# Designing an antibody Fv against Spt5

The target is the transcription elongation factor Spt5, or possibly a single domain of it. The site is a patch of β-strands bordered by loops and a helix, with both hydrophobic and charged side chains on its surface.

Target sequence: MIVPIRVIIDREKIAMEYIEKEIKLRKLDISALLFLEDLKGYIFLEGEQEDINRAIYGAPHVRGIIKKPVDIKEIKRYLVKEKPSVELNIGDIIEILSGPFKGEKGRITRINEAKKELTIELLEAVVPIPLTISANIVRIVEKKKE

Starting heavy-chain and light-chain sequences: VH: QVQLQQSDAELVKPGASVKISCKASGYPFSWFDQHWVKQKPEQGLEWIGYILPLDGDTKYNEKFKGKATLTADKSSSTAYMQLNSLTSEDSAVYFCKMRSYGYWGQGTTLTVSS VL: DIVMTQSQKFMSTSLGNRVSVTCKASQNVEKVLAWFQQKPGQSPKTLIYSASKRFSGVPDRFTGSGSGTDFTLTINNVQSEDLAEYFCQQLDEPPYTFGGGTKLEIK

Predicted structure:
Amino acid sequence: MIVPIRVIIDREKIAMEYIEKEIKLRKLDISALLFLEDLKGYIFLEGEQEDINRAIYGAPHVRGIIKKPVDIKEIKRYLVKEKPSVELNIGDIIEILSGPFKGEKGRITRINEAKKELTIELLEAVVPIPLTISANIVRIVEKKKE
Amino acid sequence: QVQLQQSDAELVKPGASVKISCKASGYPFSWFDQHWVKQKPEQGLEWIGYILPLDGDTKYNEKFKGKATLTADKSSSTAYMQLNSLTSEDSAVYFCKMRSYGYWGQGTTLTVSS
Amino acid sequence: DIVMTQSQKFMSTSLGNRVSVTCKASQNVEKVLAWFQQKPGQSPKTLIYSASKRFSGVPDRFTGSGSGTDFTLTINNVQSEDLAEYFCQQLDEPPYTFGGGTKLEIK
């Protein structure tokens, strides 16, 4: 079962660190411990109810437990927002997700990590024109293996 | 964008009841406490209570127990506050508010007049 | 009930100045405190949560500080649009009480 735990906002990670230590020390049957950025003030434990109660006992910043377990479907949509802190490498093929070139594919020719910018060459361009775009508006279509 | 849209101003007689609505959009309505606040010019802001739509849990300021009843409808993303046995002391602007760090509704003016 | 006291009911300042609005809790509320701005004829807006964290869209000139019982909202480089009433609220223990408010005028 998945049980939401109410926690003081911005203290979720501190509470999770305590709970993780308790799970390991007491070998509790807890299969998941989650924080979801879109659901601030909550952490989620998956496991047996009694073990969840033991895991959170004495934990700092815990304000309460939601007595009704939740279905994974109720939180799954918030799991998908993980941005790829993806290793973007020169030679990778990406698709542009926003702006005037949305839907176009390009090969990365240069990466500016400080500005979070990419220089790419559009694959379908008749003339190879370098284009500089934000790394935040692309997705990897094909990794270049080397 | 987060938006809290409250029902229109109400003019009611003493002894009546009124139900104020707060329709939410742009955030996970079920997961965040919906708070209600009363404002009178000379008395400032008073916290009435909250409801968590996820499980229906409520907390009330003791001052408003028996006066206010909080409900929520997850399917319409709407929170409600019913005020009973109205007197002139209940004339105020009432706000809904998304949790402690959230957005405020525009307010609903209640006037209790004979 | 936790009493929240804003001892300064009324403050005046000039454009570009720095002002501090204070709030005192009758008991320790750690950092579980928010600040709100209410302009005349409008609903309140959230400025600060968790004592020092800026809410979305709030200018950098608004800063919150404090912990325990003593809290401060600081407005740097005061602008004309900062003419408002400012409230603190503790969110540590129900009932979640508000301060009495501080009205800021700009001369």

Every structure here is a computed model, and every verdict on binding is a prediction drawn from the modeled interface, not a measurement. Residues are numbered sequentially along each chain, not by an antibody numbering scheme.

In the starting model, heavy-chain Trp31 lies among target Pro4, Leu39, Tyr42, Phe44, Glu74, Ile75 and Tyr78, while heavy-chain Asp33 forms a salt bridge with target Arg6. Both chains meet the target loop running from Ile8 to Arg11. Each design is made from, and compared with, the parent sequence, meaning the best one so far.

## Light-chain Ser50 to isoleucine

With isoleucine in place of light-chain Ser50, predicted affinity is maintained. This CDR-L2 serine only grazes target Ile9 and Asp10, whereas isoleucine rests against Ile9. The hydrophobic pairing is reasonable, but it brings no clear advantage and is not kept.

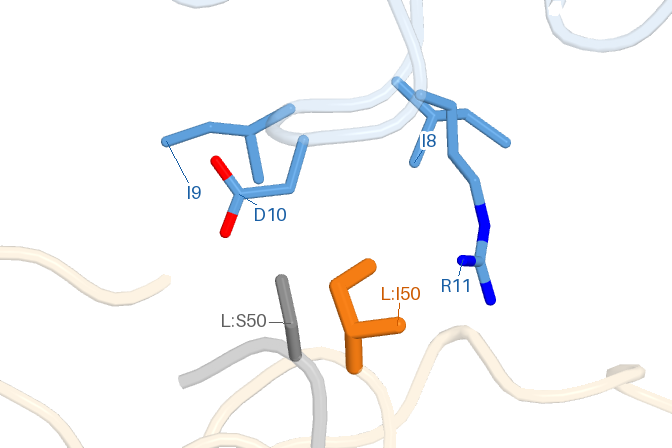
Isoleucine (orange) in place of light-chain Ser50 (gray), with target Ile8, Ile9, Asp10 and Arg11 in blue. In every panel, a dashed line is a polar contact in that particular model; the text follows the consensus of the predictions, so the two can differ.

## Heavy-chain Leu54, heavy-chain Tyr101 and light-chain Tyr49 to phenylalanine

A design with phenylalanine in place of heavy-chain Leu54, heavy-chain Tyr101 and light-chain Tyr49 is predicted to bind far more loosely than the parent sequence. In the parent, Leu54 in CDR-H2 brushes target Ile66 and Glu74, and both tyrosines lean on target Ile9. The variant cannot be placed reliably, so we cannot tell whether the added bulk or a missing hydroxyl is responsible. All three substitutions are dropped.

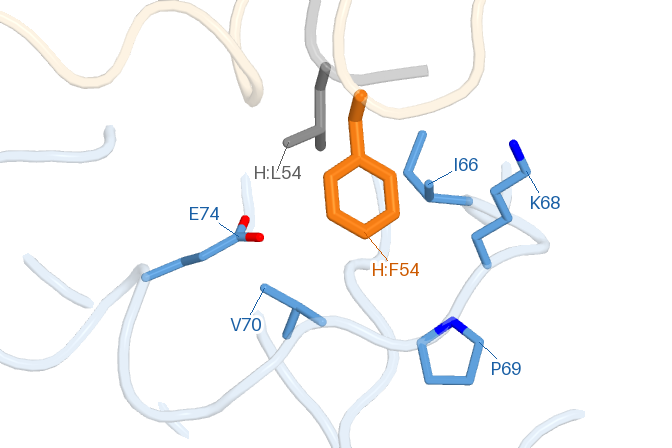
Phenylalanine in place of heavy-chain Leu54, near target Ile66, Val70 and Glu74.

## Light-chain Ser50 to arginine

With arginine in place of light-chain Ser50, the complex shows impaired binding in the prediction. One might expect arginine to pair with target Asp10, which the serine skims, but no dependable pose emerges. Since isoleucine is tolerated, the trouble may be arginine's length or its charge, so close to target Arg11 and light-chain Lys53. Serine stays.

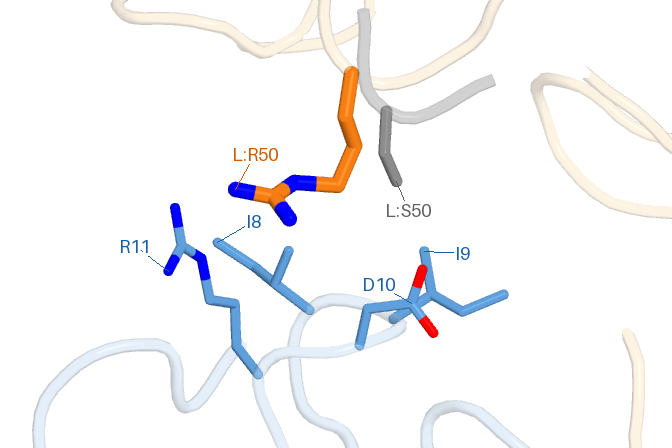
Arginine in place of light-chain Ser50, beside target Ile9, Asp10 and Arg11.

## Heavy-chain Pro28 to valine

The design with valine in place of heavy-chain Pro28 is predicted to engage the target far less strongly than the parent sequence. The proline, in CDR-H1, sits against target Leu39 and Tyr78; with valine, the model finds no convincing arrangement. Valine is similarly small and nonpolar, so the ring's shape or its restraint on the loop carrying Trp31 probably matters. Proline is retained.

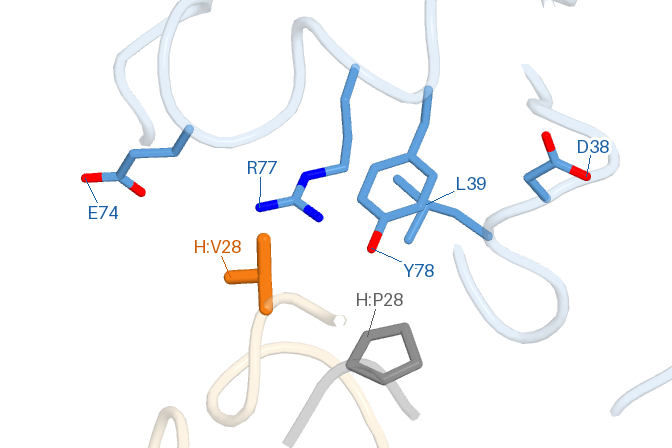
Valine in place of heavy-chain Pro28, with target Leu39, Tyr78 and their neighbors.

## Heavy-chain Leu52 to threonine

The binder bearing threonine in place of heavy-chain Leu52 falls far below the parent sequence in predicted binding. This CDR-H2 leucine makes only glancing contact with target Arg6, Tyr42 and Ile66, and the variant has no trustworthy pose. Such light contacts hardly explain the loss, though a shorter, more polar side chain may leave a gap or support the loop less well. Leucine stays.

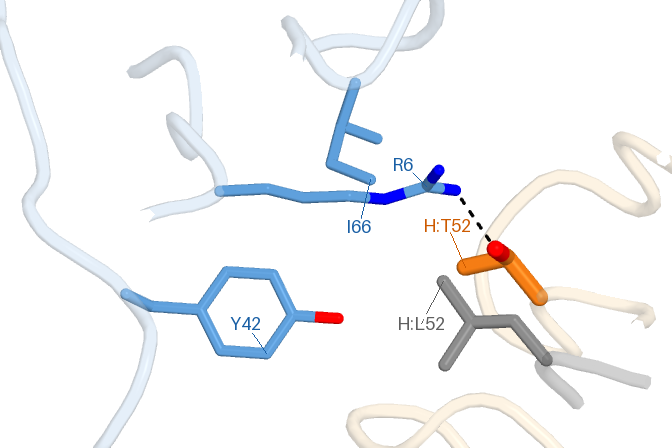
Threonine in place of heavy-chain Leu52, near target Arg6, Tyr42 and Ile66.

## Heavy-chain Pro28 to isoleucine and Tyr50 to tryptophan, light-chain Ser50 to glycine

Isoleucine in place of heavy-chain Pro28, tryptophan in place of heavy-chain Tyr50 and glycine in place of light-chain Ser50 are together expected to leave the binder much less able to bind. The original residues meet target Leu39 and Tyr78, the edge of Arg6, and the edges of Ile9 and Asp10, respectively. The variant's placement is uncertain. Losing the proline is a plausible cause, given the valine result, but the three effects cannot be separated, and none of the substitutions is kept.

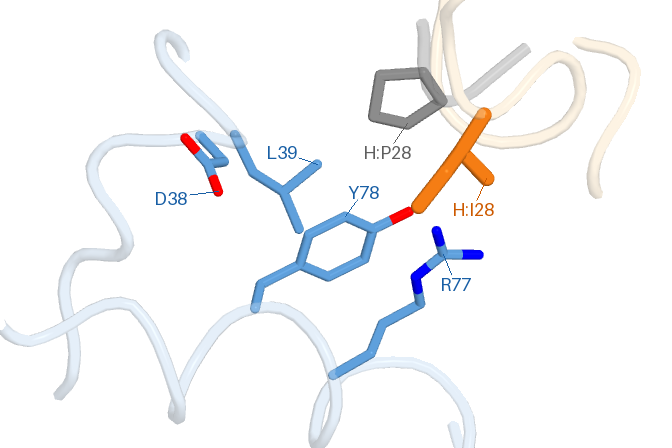
Isoleucine in place of heavy-chain Pro28, laid onto the earlier design's pose near target Leu39 and Tyr78.

## Light-chain Glu93 to aspartate

Predicted affinity is essentially unchanged with aspartate in place of light-chain Glu93. The CDR-L3 glutamate just reaches target Arg63, and the shorter aspartate makes no lasting contact with the target. That marginal contact seems to contribute little, and the parent sequence stands.

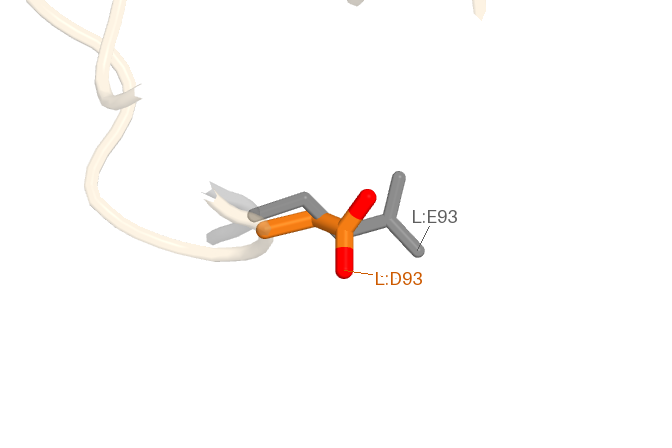
Aspartate in place of light-chain Glu93, with no target residue close enough to be drawn.

## Heavy-chain Phe32 to valine, light-chain Glu30 to aspartate and Asp92 to leucine

A design with valine in place of heavy-chain Phe32, aspartate in place of light-chain Glu30 and leucine in place of light-chain Asp92 is predicted to bind more tightly than the parent sequence. Valine gives up the phenylalanine's contact with target Leu39. In CDR-L1, Glu30 only skims target His61, but Asp30 forms a salt bridge with target Arg11. Position 92 trades a backbone hydrogen bond to target Arg63 for a faint contact with Ile8.

Elsewhere, heavy-chain Leu52 settles against target Arg6, and light-chain Ser50 gains a hydrogen bond to target Asp10. The new polar contacts may outweigh the losses, although no single substitution can take the credit. All three enter the parent sequence.

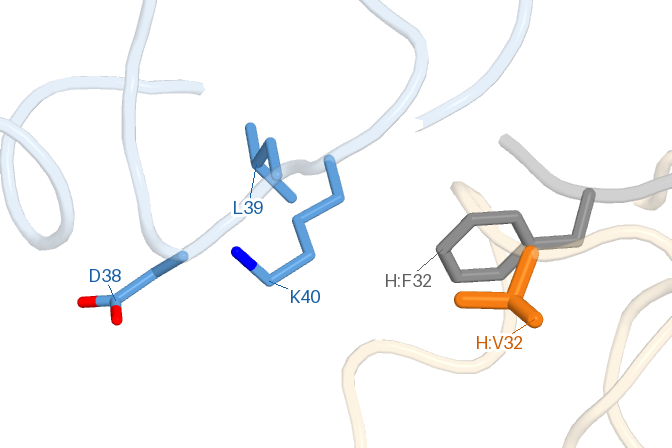
Valine in place of heavy-chain Phe32, near target Asp38, Leu39 and Lys40.

## Light-chain Lys31 to glutamate

With glutamate in place of light-chain Lys31, the modeled complex shows about the same binding. The lysine lies at the fringe of target Arg11, and glutamate forms a salt bridge with it, but neighboring Asp30 loses its own. The pose also shifts, giving heavy-chain Tyr50 a hydrogen bond to target Arg63 and heavy-chain Asp57 a salt bridge with target Arg6. Arg11 appears simply to swap partners, and the other gains bring no net benefit. Lysine stays.

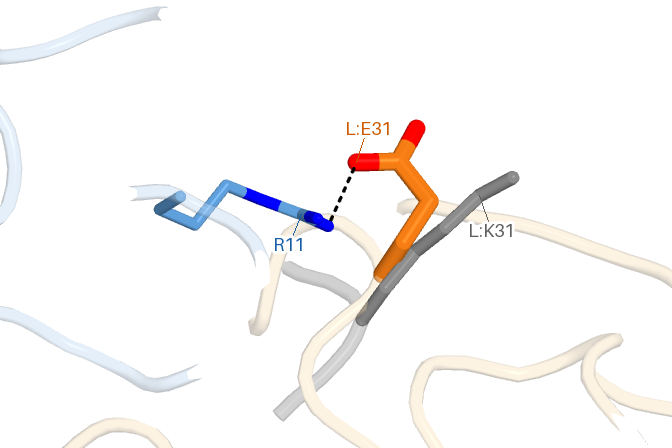
Glutamate in place of light-chain Lys31, beside target Arg11.

## Heavy-chain Tyr101 to phenylalanine

The design with phenylalanine in place of heavy-chain Tyr101 is predicted to engage the target about as strongly as the parent sequence. Either CDR-H3 ring lies against target Ile9, so the hydroxyl looks dispensable. This points toward the other substitutions in the earlier triple-phenylalanine design, though the parent has since changed. Tyrosine is retained.

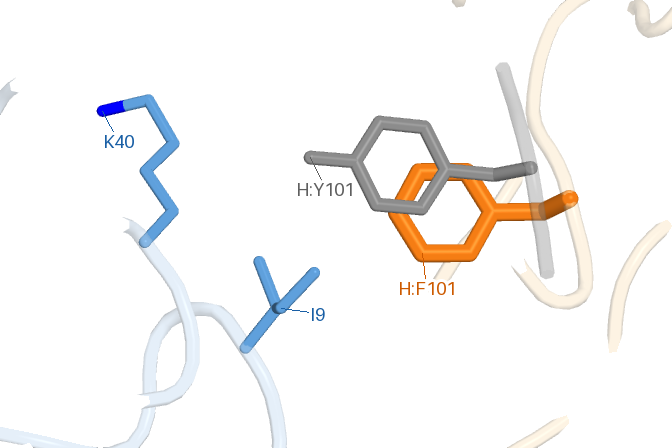
Phenylalanine in place of heavy-chain Tyr101, with target Ile9 and Lys40.

## Heavy-chain Pro28 to aspartate

The binder bearing aspartate in place of heavy-chain Pro28 is predicted to underperform the parent sequence by a wide margin. The proline's contacts with target Leu39 and Tyr78 give way to a complex that cannot be modeled with confidence. A carboxylate suits that nonpolar surface poorly, but valine also fares badly, so loss of the ring is the likelier common cause. Proline stays.

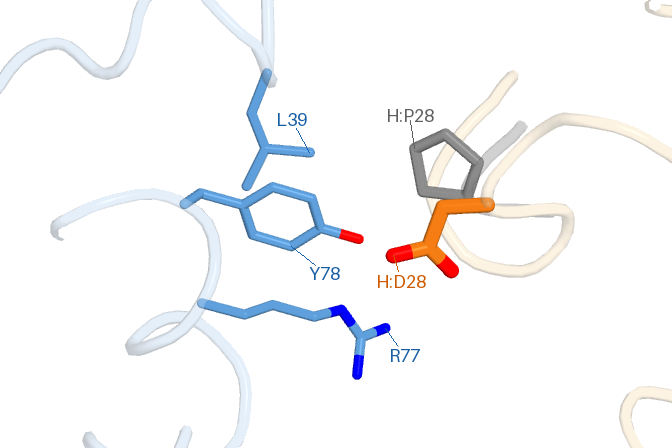
Aspartate in place of heavy-chain Pro28, laid onto the earlier design's pose near target Leu39, Arg77 and Tyr78.

## Light-chain Leu92 to histidine

Histidine in place of light-chain Leu92 is expected to leave the binder just as able to bind. The leucine brushes target Ile8, while histidine has no consistent partner, and light-chain Val32 also loses its contact with Ile8. These contacts appear to matter little, and the substitution is not adopted.

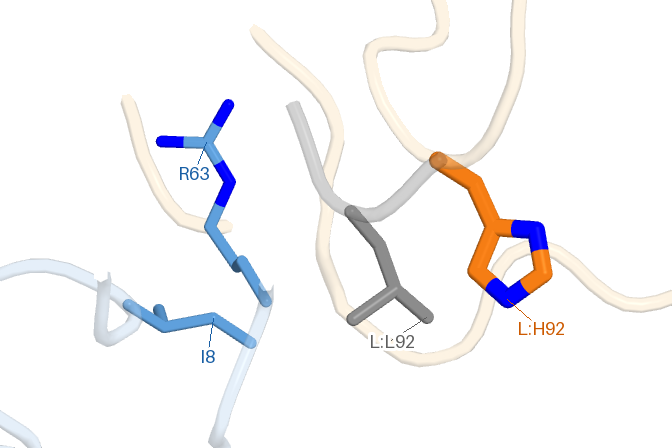
Histidine in place of light-chain Leu92, near target Ile8 and Arg63.

## Light-chain Leu92 to phenylalanine

Computed affinity holds steady with phenylalanine in place of light-chain Leu92. The larger ring gives up leucine's slight contact with target Ile8 and finds nothing stable to replace it. Three quite different side chains rank alike here, suggesting a peripheral position. Leucine remains.

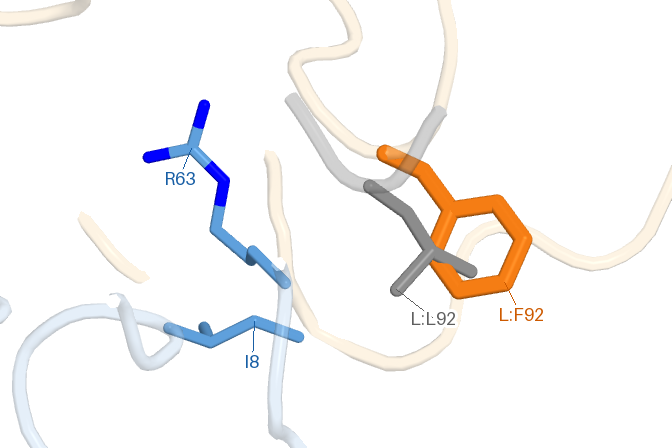
Phenylalanine in place of light-chain Leu92, near target Ile8 and Arg63.

## Heavy-chain Arg99 to aspartate

Aspartate in place of heavy-chain Arg99 gives a design predicted to bind more tightly than the parent sequence. This CDR-H3 arginine grazes target Ile9 and Lys40, and in the starting model it also lies close to target Arg6. Aspartate lightly touches Ile9 and Arg63, and heavy-chain Tyr50 gains a hydrogen bond to that same arginine.

Asp99 forms no salt bridge of its own, so the gain probably reflects relief of repulsion near a basic surface, together with the new hydrogen bond. The substitution is carried forward.

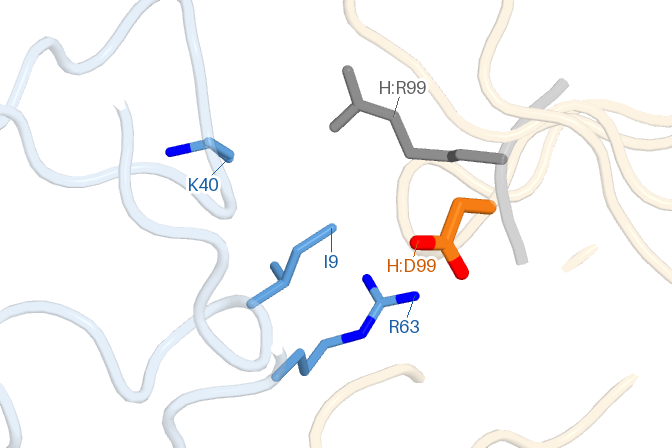
Aspartate in place of heavy-chain Arg99, among target Ile9, Lys40 and Arg63.

## Light-chain Tyr49 to glutamine

With glutamine in place of light-chain Tyr49, the complex shows improved binding in the prediction. In the current parent, this framework tyrosine only skims target Asp10, whereas glutamine hydrogen-bonds to it. Farther away, heavy-chain Trp31 adds a contact with target Val70, and heavy-chain Asp57 forms a salt bridge with target Arg6. A slimmer, flexible hydrogen-bond donor seems to suit Asp10 and may let the whole Fv seat better. Glutamine joins the parent sequence.

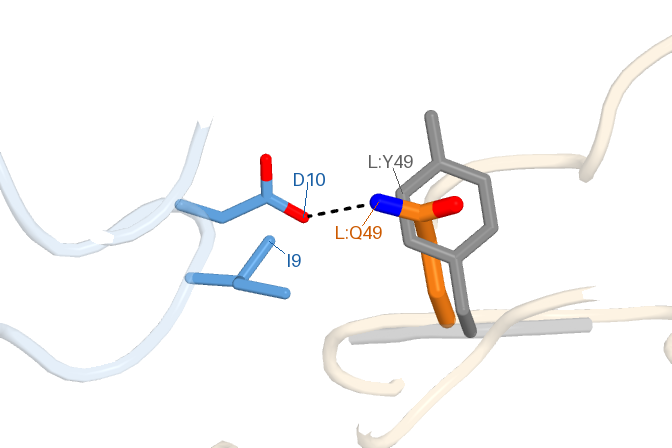
Glutamine in place of light-chain Tyr49, beside target Ile9 and Asp10.

## Light-chain Lys31 to glutamate, with Asp99 and Gln49 present

The design with glutamate in place of light-chain Lys31 is predicted to engage the target far less strongly than this parent sequence. The lysine still lies at the edge of target Arg11, but the variant now yields no credible pose, so contacts cannot explain why a previously neutral substitution is costly. Perhaps the shift it caused earlier is incompatible with the interface made by heavy-chain Asp99 and light-chain Gln49. Lysine is kept.

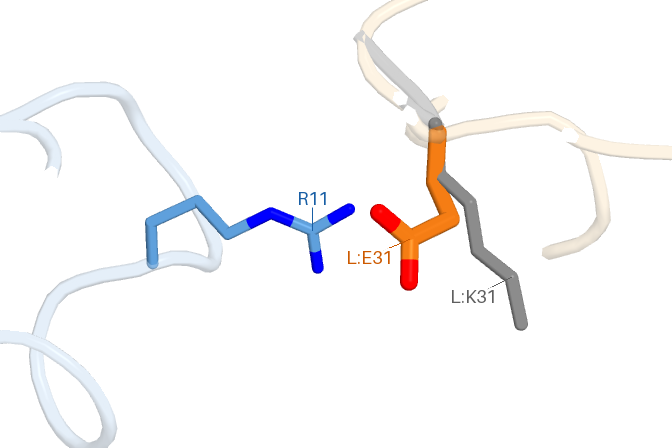
Glutamate in place of light-chain Lys31, laid onto the earlier design's pose beside target Arg11.

## Heavy-chain Tyr50 to tryptophan

The binder bearing tryptophan in place of heavy-chain Tyr50 falls far short of the parent sequence in predicted binding. The CDR-H2 tyrosine hydrogen-bonds to target Arg63, while tryptophan lies against target Arg6 instead. Light-chain Leu92 gains contact with target Ile8, but heavy-chain Pro28 loses Leu39, heavy-chain Asp99 loses Ile9, and light-chain Gln49 loses its hydrogen bond to Asp10. Such scattered losses suggest that the larger ring nudges the Fv out of register. Tyrosine stays.

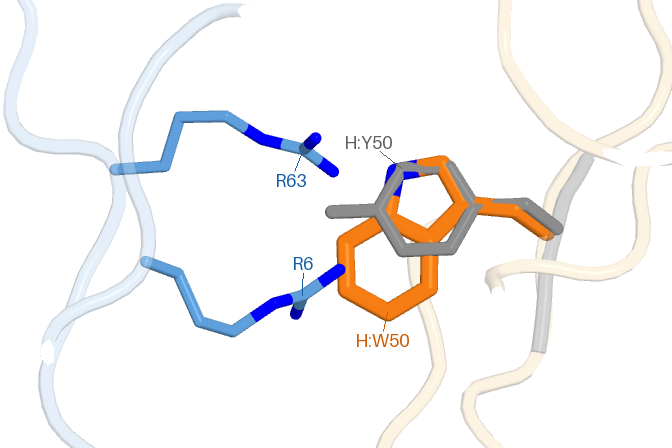
Tryptophan in place of heavy-chain Tyr50, with target Arg6 and Arg63.

## The resulting design

The best design carries heavy-chain Val32 and Asp99 with light-chain Asp30, Gln49 and Leu92. It is predicted to bind far better than the starting Fv, although its modeled interface is only moderately confident.

Final sequences: VH: QVQLQQSDAELVKPGASVKISCKASGYPFSWVDQHWVKQKPEQGLEWIGYILPLDGDTKYNEKFKGKATLTADKSSSTAYMQLNSLTSEDSAVYFCKMDSYGYWGQGTTLTVSS VL: DIVMTQSQKFMSTSLGNRVSVTCKASQNVDKVLAWFQQKPGQSPKTLIQSASKRFSGVPDRFTGSGSGTDFTLTINNVQSEDLAEYFCQQLLEPPYTFGGGTKLEIK

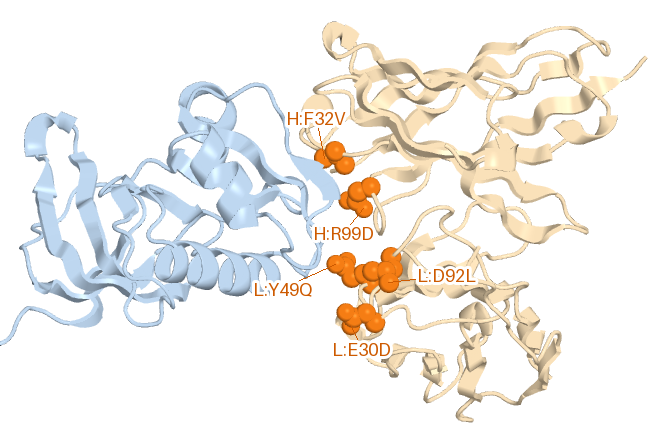
The whole final complex, with the target in pale blue, the binder in pale orange and the side chains that differ from the start as orange spheres.

## What this target wants from a binder

On the hydrophobic patch, the predictions favor keeping proline at heavy-chain 28, against target Leu39 and Tyr78. Beside it, heavy-chain Trp31 meets target Pro4, Leu39, Tyr42, Phe44, Val70 and Ile75, although its importance is inferred from contacts alone. Leucines at heavy-chain 52 and 54 cover target Arg6 and Ile66, and either tyrosine or phenylalanine at heavy-chain 101 serves target Ile9.

For the target's arginines, the models favor well-placed acidic and hydrogen-bonding partners. Heavy-chain Asp33 pairs with Arg6 and Arg63, heavy-chain Asp57 with Arg6, and light-chain Asp30 with Arg11. Heavy-chain Tyr50 hydrogen-bonds to Arg63, and aspartate is preferred over arginine at heavy-chain 99. Target Asp10 takes hydrogen bonds from light-chain Gln49 and Ser50 and a salt bridge from light-chain Lys53.

The predictions argue against replacing heavy-chain Pro28, and against threonine at heavy-chain 52, tryptophan at heavy-chain 50 and arginine at light-chain 50. Light-chain 92 and 93 look comparatively forgiving. Extra acidity is not favored everywhere: glutamate at light-chain 31 is at best neutral in the models, and its effect depends on the rest of the sequence.